# Refining a minibinder against a Tissierellia phosphoesterase

The target is a phosphoesterase from a Tissierellia bacterium: MKVLVISDSHGDQKTVEEIIRKEKPDLSLHLGDFGRDLKEGISVRGNCDGLSHFPLKRILELKGHRIMMSHGHKEGVKRGLNNLYYHAKEQGVNIVLFGHTHLPLQERIGDILFLNPGSVSLPPPGRKGSYLILELEQGKIEAQFEQIMD

The starting design is a minibinder of 73 residues: QKYLFEPKDEKIPKGDIAELIRLSIEETKRRLEKGEFDDDAANFYITVSSGIKYEVPALIYYGEIYIFAFLAQ

The two are predicted to dock like this:
Amino acid sequence: MKVLVISDSHGDQKTVEEIIRKEKPDLSLHLGDFGRDLKEGISVRGNCDGLSHFPLKRILELKGHRIMMSHGHKEGVKRGLNNLYYHAKEQGVNIVLFGHTHLPLQERIGDILFLNPGSVSLPPPGRKGSYLILELEQGKIEAQFEQIMD
Amino acid sequence: QKYLFEPKDEKIPKGDIAELIRLSIEETKRRLEKGEFDDDAANFYITVSSGIKYEVPALIYYGEIYIFAFLAQ
Repeated sequence: MKVLVISDSHGDQKTVEEIIRKEKPDLSLHLGDFGRDLKEGISVRGNCDGLSHFPLKRILELKGHRIMMSHGHKEGVKRGLNNLYYHAKEQGVNIVLFGHTHLPLQERIGDILFLNPGSVSLPPPGRKGSYLILELEQGKIEAQFEQIMD
Repeated sequence: QKYLFEPKDEKIPKGDIAELIRLSIEETKRRLEKGEFDDDAANFYITVSSGIKYEVPALIYYGEIYIFAFLAQ
């Protein structure tokens, strides 16, 4: 199962559509800051989505994986992953997808894999935009980070 | 303070752009002065003279203030 994971697209719907045409995923996930850039898929609410009706968090069951989606702004992810980790433990998830920092991240803490795709359109100065492709099978996960080329 | 206006919604009428920029910057300045940002963002509505309502997120990011806009739902 091929899953596209994007975050922090900040109004760049054109680039989101180009990524989807290129990657042809089975499912697309948006981790917030502007989930509406994703026409079809599953989205959560970011700090720049304060007027939207997207939920703050989602739990997904995909190919035997229990996955938490959170933008991470309410958990203070810019200051560390401690709060996000405790929420993930409470929900019994093995994968956490988060955004907000605009920085790609892959880190295992205990039995939980933490992944941040970075920002599609608003990376830190000197960096390219990015996204994440997950290949999910029963008992197997493969994560691949992609740079968005100008 | 430098403001970057980024109207990413292609559906925004061109005739609304100048008024939307002005009103959005004014409201962003007001919120900055009053400390009305949360998690480096402020989210508000702007209604322009045409009667069209916009959602306006403002974001503090690397010393800049980004102002986005799209048609309200």

The site consists mostly of target loops. The binder's strands lie against the target stretch from Asn47 to Leu51 and the neighbouring Phe34. Binder aromatics reach target His10, His102, Leu122, Pro124 and Pro125, while an acidic binder loop faces target His73, Lys74 and Lys78.

All structures and effects on binding described here are computed, not measured. Each trial makes several replacements in the best design so far, called the incumbent.

## Trial 1

Changing binder asparagine 43 to glutamate, glutamate 55 to arginine and tyrosine 66 to tryptophan is expected to leave affinity about the same. Asn43 hydrogen bonds to the target backbone at Asn47 and Gly50, whereas Glu43 does so at Gly50 and Leu51. Arg55 turns a salt bridge with target Arg36 into a meeting of like charges, and Trp66 covers target Leu122 as the tyrosine does. The salt bridge may be dispensable, or its loss may be offset. The starting design remains the incumbent.

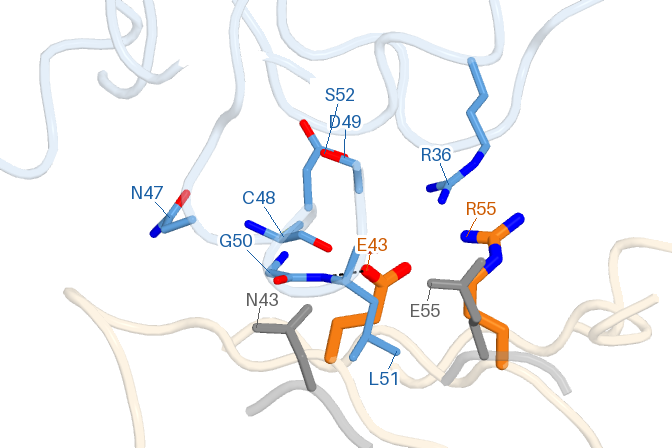
Binder asparagine 43 to glutamate and glutamate 55 to arginine near target Arg36, Gly50 and Leu51, with old side chains gray, new ones orange and target residues blue. These views use one predicted model apiece and draw its polar contacts as dashes; the text goes by what most predictions agree on, which may be fewer bonds.

## Trial 2

Binder asparagine 43 to isoleucine, proline 57 to histidine and tyrosine 61 to threonine are together expected to reduce affinity greatly. The isoleucine side chain cannot hydrogen bond to the target backbone. Tyr61 both hydrogen bonds to and rests against target His102 and Leu122, but the short Thr61 only grazes the leucine. His57 gains a bond to the backbone of target Cys48, apparently too little compensation, and the set is discarded.

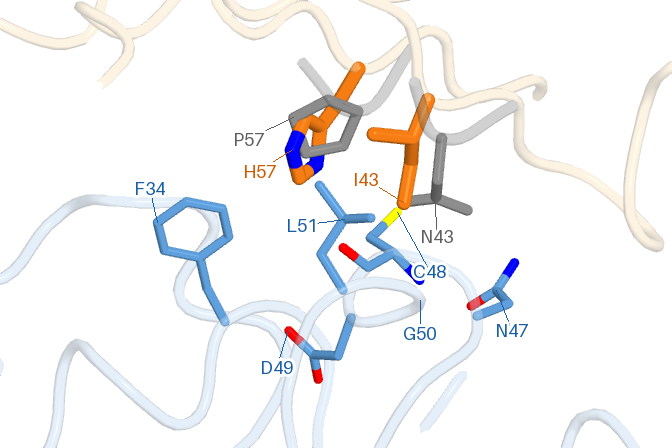
Binder asparagine 43 to isoleucine and proline 57 to histidine, with target Phe34, Asn47, Cys48 and Gly50.

## Trial 3

The binder's asparagine 43 goes to serine, tyrosine 61 to aspartate and phenylalanine 68 to tyrosine, which is expected to reduce affinity. Ser43 bonds to the target backbone at Cys48 instead of Asn47 and Gly50. Asp61 scarcely reaches target His102 and Leu122, and Tyr68 keeps target Phe34 but leaves His10. Lost aromatic packing is a plausible cause. The incumbent stands.

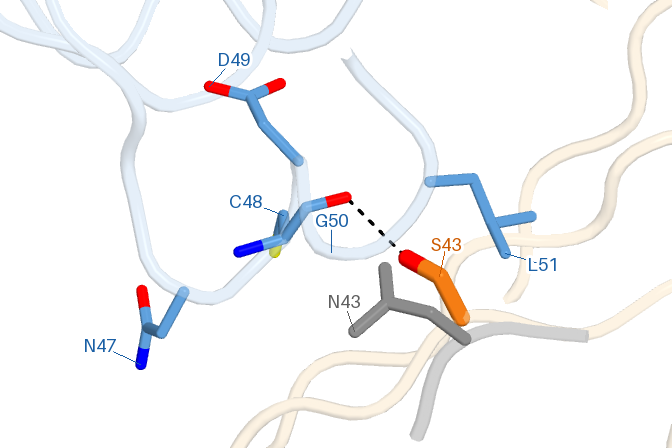
Binder asparagine 43 to serine beside the target loop from Asn47 to Leu51.

## Trial 4

Changing binder serine 24 to alanine, glutamate 55 to lysine and phenylalanine 70 to tyrosine is expected to enhance affinity. Lys55 gives up the salt bridge with target Arg36, but stays against target Leu51 and gains a hydrogen bond to its backbone. Tyr70 preserves the ring's packing with target Phe34 and Arg36. Ala24 has no lasting target contact, though alanine generally suits a helix like the one it occupies. Any of these could contribute, and all are carried forward.

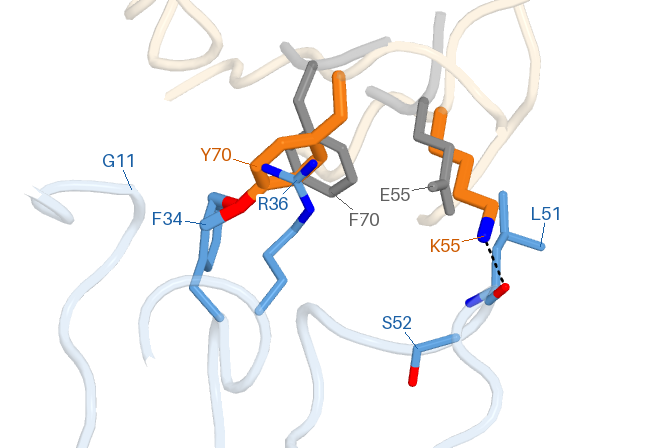
Binder phenylalanine 70 to tyrosine and glutamate 55 to lysine, with target Phe34, Arg36 and Leu51.

## Trial 5

Binder alanine 41 to phenylalanine, tyrosine 45 to phenylalanine and tyrosine 70 to tryptophan are expected to reduce affinity sharply. In the incumbent, which is retained, Ala41 sits against target Asn47 and Cys48, Tyr45 against target Leu51, and Tyr70 against target Phe34 and Arg36. Larger side chains at 41 and 70 may crowd the interface, but the variant cannot be placed reliably, so this is conjecture.

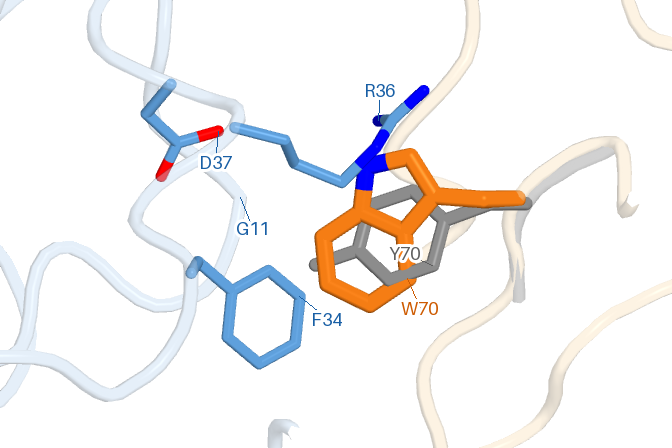
Binder tyrosine 70 to tryptophan, overlaid on the incumbent's pose near target Phe34 and Arg36.

## Trial 6

This trial takes binder aspartate 39 to glutamine, alanine 41 to tryptophan and leucine 59 to serine, and is expected to reduce affinity greatly. No dependable binding geometry emerges. Neutral glutamine cannot keep the salt bridge from Asp39 to target Lys74, and serine lacks the nonpolar surface that Leu59 offers target Cys48. Bulk at binder position 41 is again suspect, although not isolated. Nothing is kept.

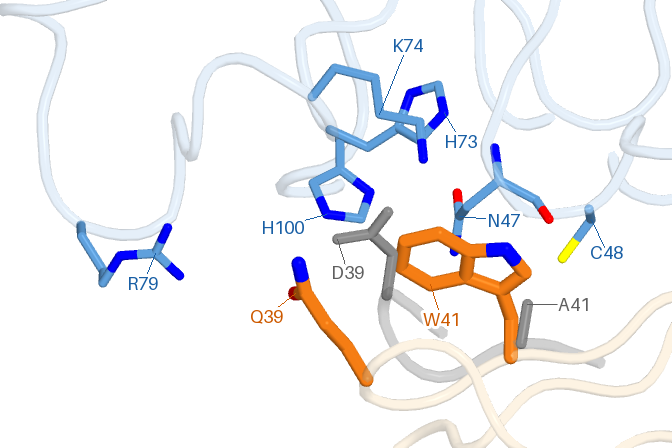
Binder aspartate 39 to glutamine and alanine 41 to tryptophan, overlaid on the incumbent's pose near target Asn47, Cys48 and Lys74.

## Trial 7

Combining binder aspartate 39 to lysine, asparagine 43 to serine and tyrosine 61 to phenylalanine is expected to reduce affinity substantially. The variant's position on the target is uncertain. In the incumbent's geometry, Lys39 would bring positive charge toward target Lys74, Ser43 would have less reach toward the target backbone, and Phe61 would lack the hydroxyl for bonding to target His102. The incumbent is unchanged.

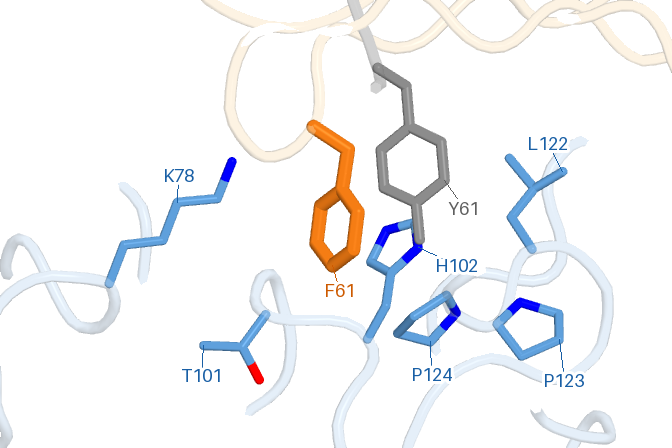
Binder tyrosine 61 to phenylalanine, with target His102, Leu122, Pro123 and Pro124.

## Trial 8

Binder isoleucine 60 to leucine, tyrosine 62 to aspartate and phenylalanine 68 to tyrosine are expected to reduce affinity greatly and are set aside. Ile60 makes no steady target contact, while Tyr62 lies on target Pro124 and Pro125, and Phe68 on target His10 and Phe34. Proline rings pair well with aromatic faces, so aspartate is probably a poor substitute, though there is no trustworthy model of this complex.

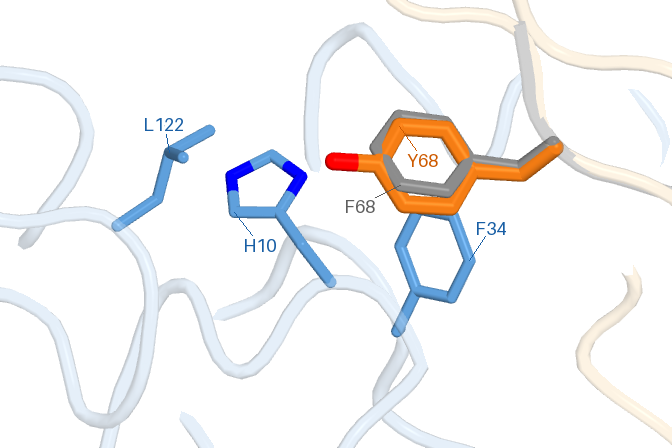
Binder phenylalanine 68 to tyrosine, overlaid on the incumbent's pose near target His10, Phe34 and Leu122.

## Trial 9

Here binder phenylalanine 44 goes to tyrosine, tyrosine 45 to glutamate and phenylalanine 68 to leucine, a set expected to reduce affinity sharply. Either ring at 44 only brushes target Leu51. Glu45 largely loses its hold on that leucine, and Leu68 retains target Phe34 but not His10. Binder Asp38 and Asp39 also part from target Lys74. Thinner packing at 45 and 68 may explain the outcome, and the incumbent stays.

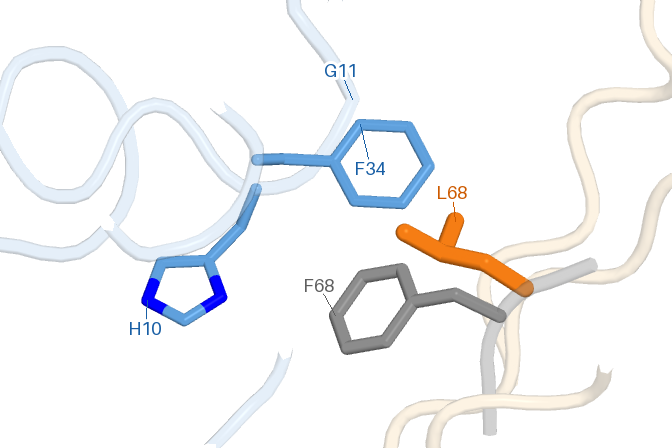
Binder phenylalanine 68 to leucine, with target His10, Gly11 and Phe34.

## Trial 10

Changing binder glutamate 10 to lysine, tyrosine 45 to phenylalanine and tyrosine 61 to phenylalanine is expected to reduce affinity. Binder position 10 is peripheral, and Phe45 still meets target Leu51. Phe61 extends its packing to target Pro123 and Pro124 but loses the hydrogen bonds to target His102 and the Leu122 backbone. This suggests that the hydroxyl of Tyr61 matters alongside its ring, although other contacts shift too. The replacements are dropped.

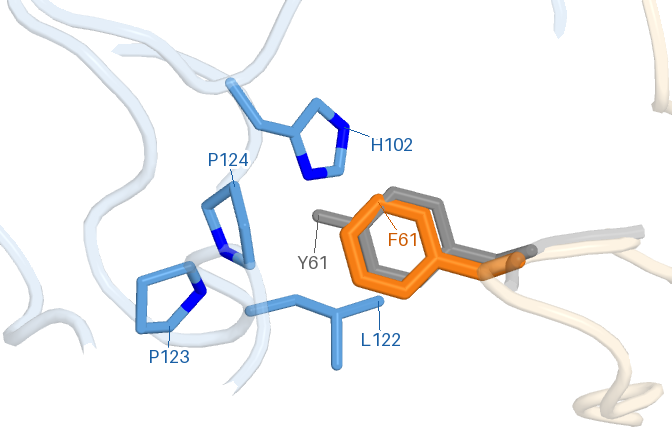
Binder tyrosine 61 to phenylalanine among target His102, Leu122, Pro123 and Pro124.

## Trial 11

Binder aspartate 9 to tryptophan, tyrosine 62 to leucine and tyrosine 70 to aspartate are expected to reduce affinity greatly. Trp9 forfeits a salt bridge with target Arg36. Asp70 forms one, but at the cost of ring packing against that arginine and target Phe34. Leu62 reaches target Pro125 without covering Pro124. Charge pairing seems unable to make up for these losses, and the incumbent holds.

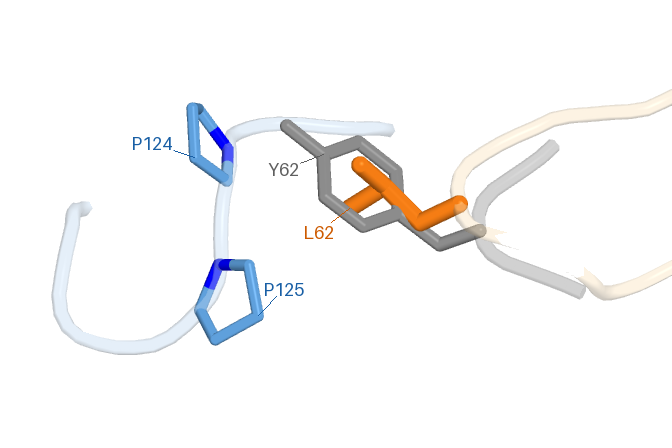
Binder tyrosine 62 to leucine beside target Pro124 and Pro125.

## Trial 12

Taking binder proline 57 to serine, isoleucine 60 to leucine and tyrosine 62 to aspartate is expected to reduce affinity substantially. Ser57 stays on target Phe34 but exchanges packing against target Cys48 for a bond to its backbone. Asp62 loses target Pro124, and Leu60 makes no lasting target contact. Small polar groups probably suit these nonpolar patches less well than rings do. The set is not adopted.

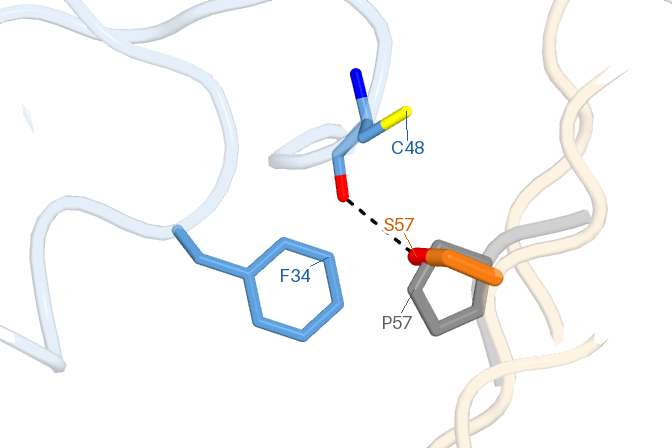
Binder proline 57 to serine beside target Phe34 and Cys48.

## Trial 13

Binder isoleucine 21 to glutamate, aspartate 39 to histidine and isoleucine 60 to leucine are together expected to enhance affinity. His39 keeps the backbone hydrogen bond to target Asn47 and the packing against target His73, while adding a bond to that histidine's backbone and packing against target Lys74. The salt bridges from binder positions 38 and 39 to that lysine both disappear, so they seem inessential.

Neither Glu21, in the helix, nor Leu60, in a strand, steadily touches the target. His39 is thus the most visible explanation, though the others could act through the fold. This variant becomes the incumbent.

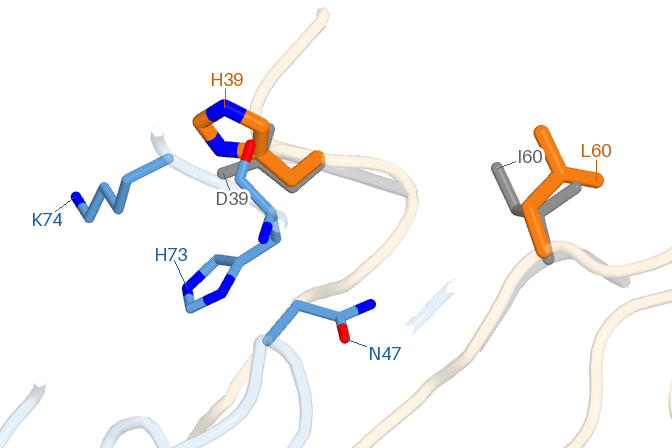
Binder aspartate 39 to histidine and isoleucine 60 to leucine, with target Asn47, His73 and Lys74.

## Trial 14

Changing binder tyrosine 45 to glutamate, proline 57 to lysine and tyrosine 70 to phenylalanine is expected to reduce affinity sharply. The prediction settles on no convincing arrangement. A long, charged lysine may fit badly where Pro57 meets target Phe34 and Cys48, and Glu45 removes a ring from target Leu51. Phe70, present in the starting design, seems less suspect. The incumbent remains.

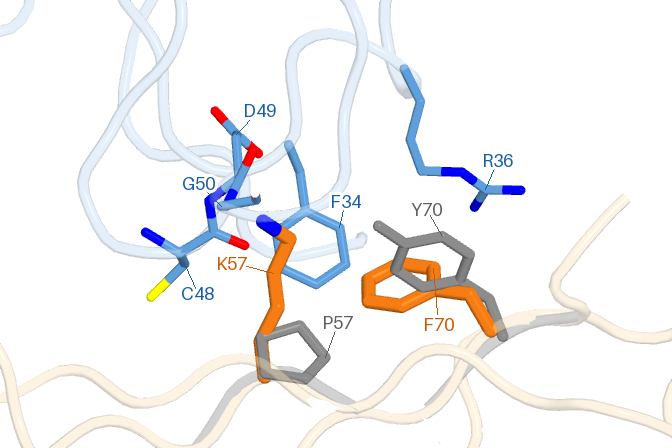
Binder proline 57 to lysine and tyrosine 70 to phenylalanine, overlaid on the incumbent's pose near target Phe34, Arg36 and Cys48.

## Trial 15

The binder's histidine 39 goes to aspartate, proline 57 to serine and tyrosine 70 to phenylalanine, which is expected to reduce affinity greatly. The salt bridges to target Lys74 return, and Phe70 keeps the tyrosine's packing partners. However, Asp39 lacks the bond to the backbone of target His73, Ser57 again trades packing for a hydrogen bond at target Cys48, and binder Asn43 loses its bond to target Gly50. These losses appear to outweigh the restored charge pairs, and the variant is discarded.

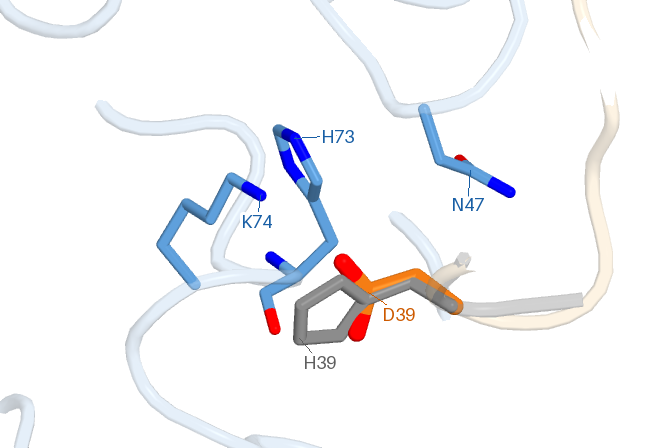
Binder histidine 39 to aspartate, with target Asn47, His73 and Lys74.

## Trial 16

Binder lysine 8 to arginine, tyrosine 62 to asparagine and phenylalanine 68 to tryptophan are expected to reduce affinity substantially. With the variant's placement unresolved, only the old contacts offer clues. Arg8 and Trp68 might crowd the surface around target His10 and Gly11, while Asn62 takes the aromatic ring away from target Pro124 and Pro125. The incumbent is kept.

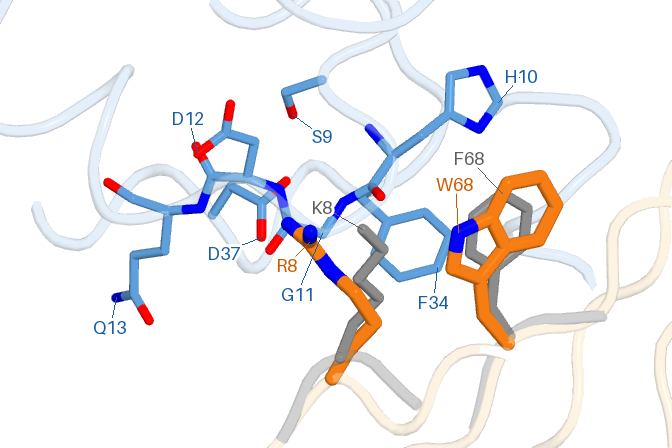
Binder lysine 8 to arginine and phenylalanine 68 to tryptophan, overlaid on the incumbent's pose near target His10, Gly11 and Phe34.

## What this target wants from a binder

The best design overall comes from trial 13: QKYLFEPKDEKIPKGDIAELERLAIEETKRRLEKGEFDHDAANFYITVSSGIKYKVPALLYYGEIYIFAYLAQ

It differs from the start by Glu21, Ala24, His39, Lys55, Leu60 and Tyr70. Together these are expected to enhance affinity greatly, and the interface is predicted with confidence.

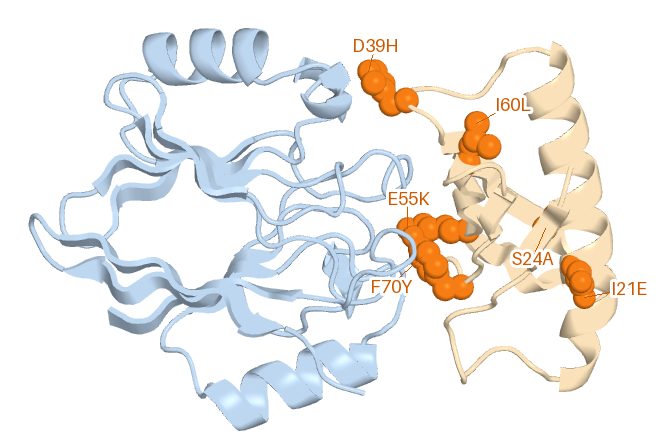
The final complex, with the target pale blue, the binder pale orange and side chains that differ from the start as orange spheres.

Because replacements come in groups, preferences at single positions are inferences. The predictions favor aromatic rings on the target's nonpolar patches: binder Tyr45 on target Leu51, Tyr62 on target Pro124 and Pro125, Phe68 on target His10 and Phe34, and Tyr70 on target Phe34 and Arg36. At binder position 61 they favor tyrosine, which supplies both packing and hydrogen bonds to target His102 and Leu122.

Along the target loop from Asn47 to Leu51, they favor compact Ala41 and Pro57 and nonpolar Leu59 in the binder, with Asn43 and Lys55 bonding to the target backbone. His39 makes a similar bond at target His73, while binder Asp40 retains its salt bridge to target Lys78.

The predictions argue against bulk at binder position 41, replacing Pro57, and exchanging interface aromatics for smaller or acidic side chains. Salt bridges to target Arg36 or Lys74 do not appear worth the loss of close packing or hydrogen bonds to the target backbone.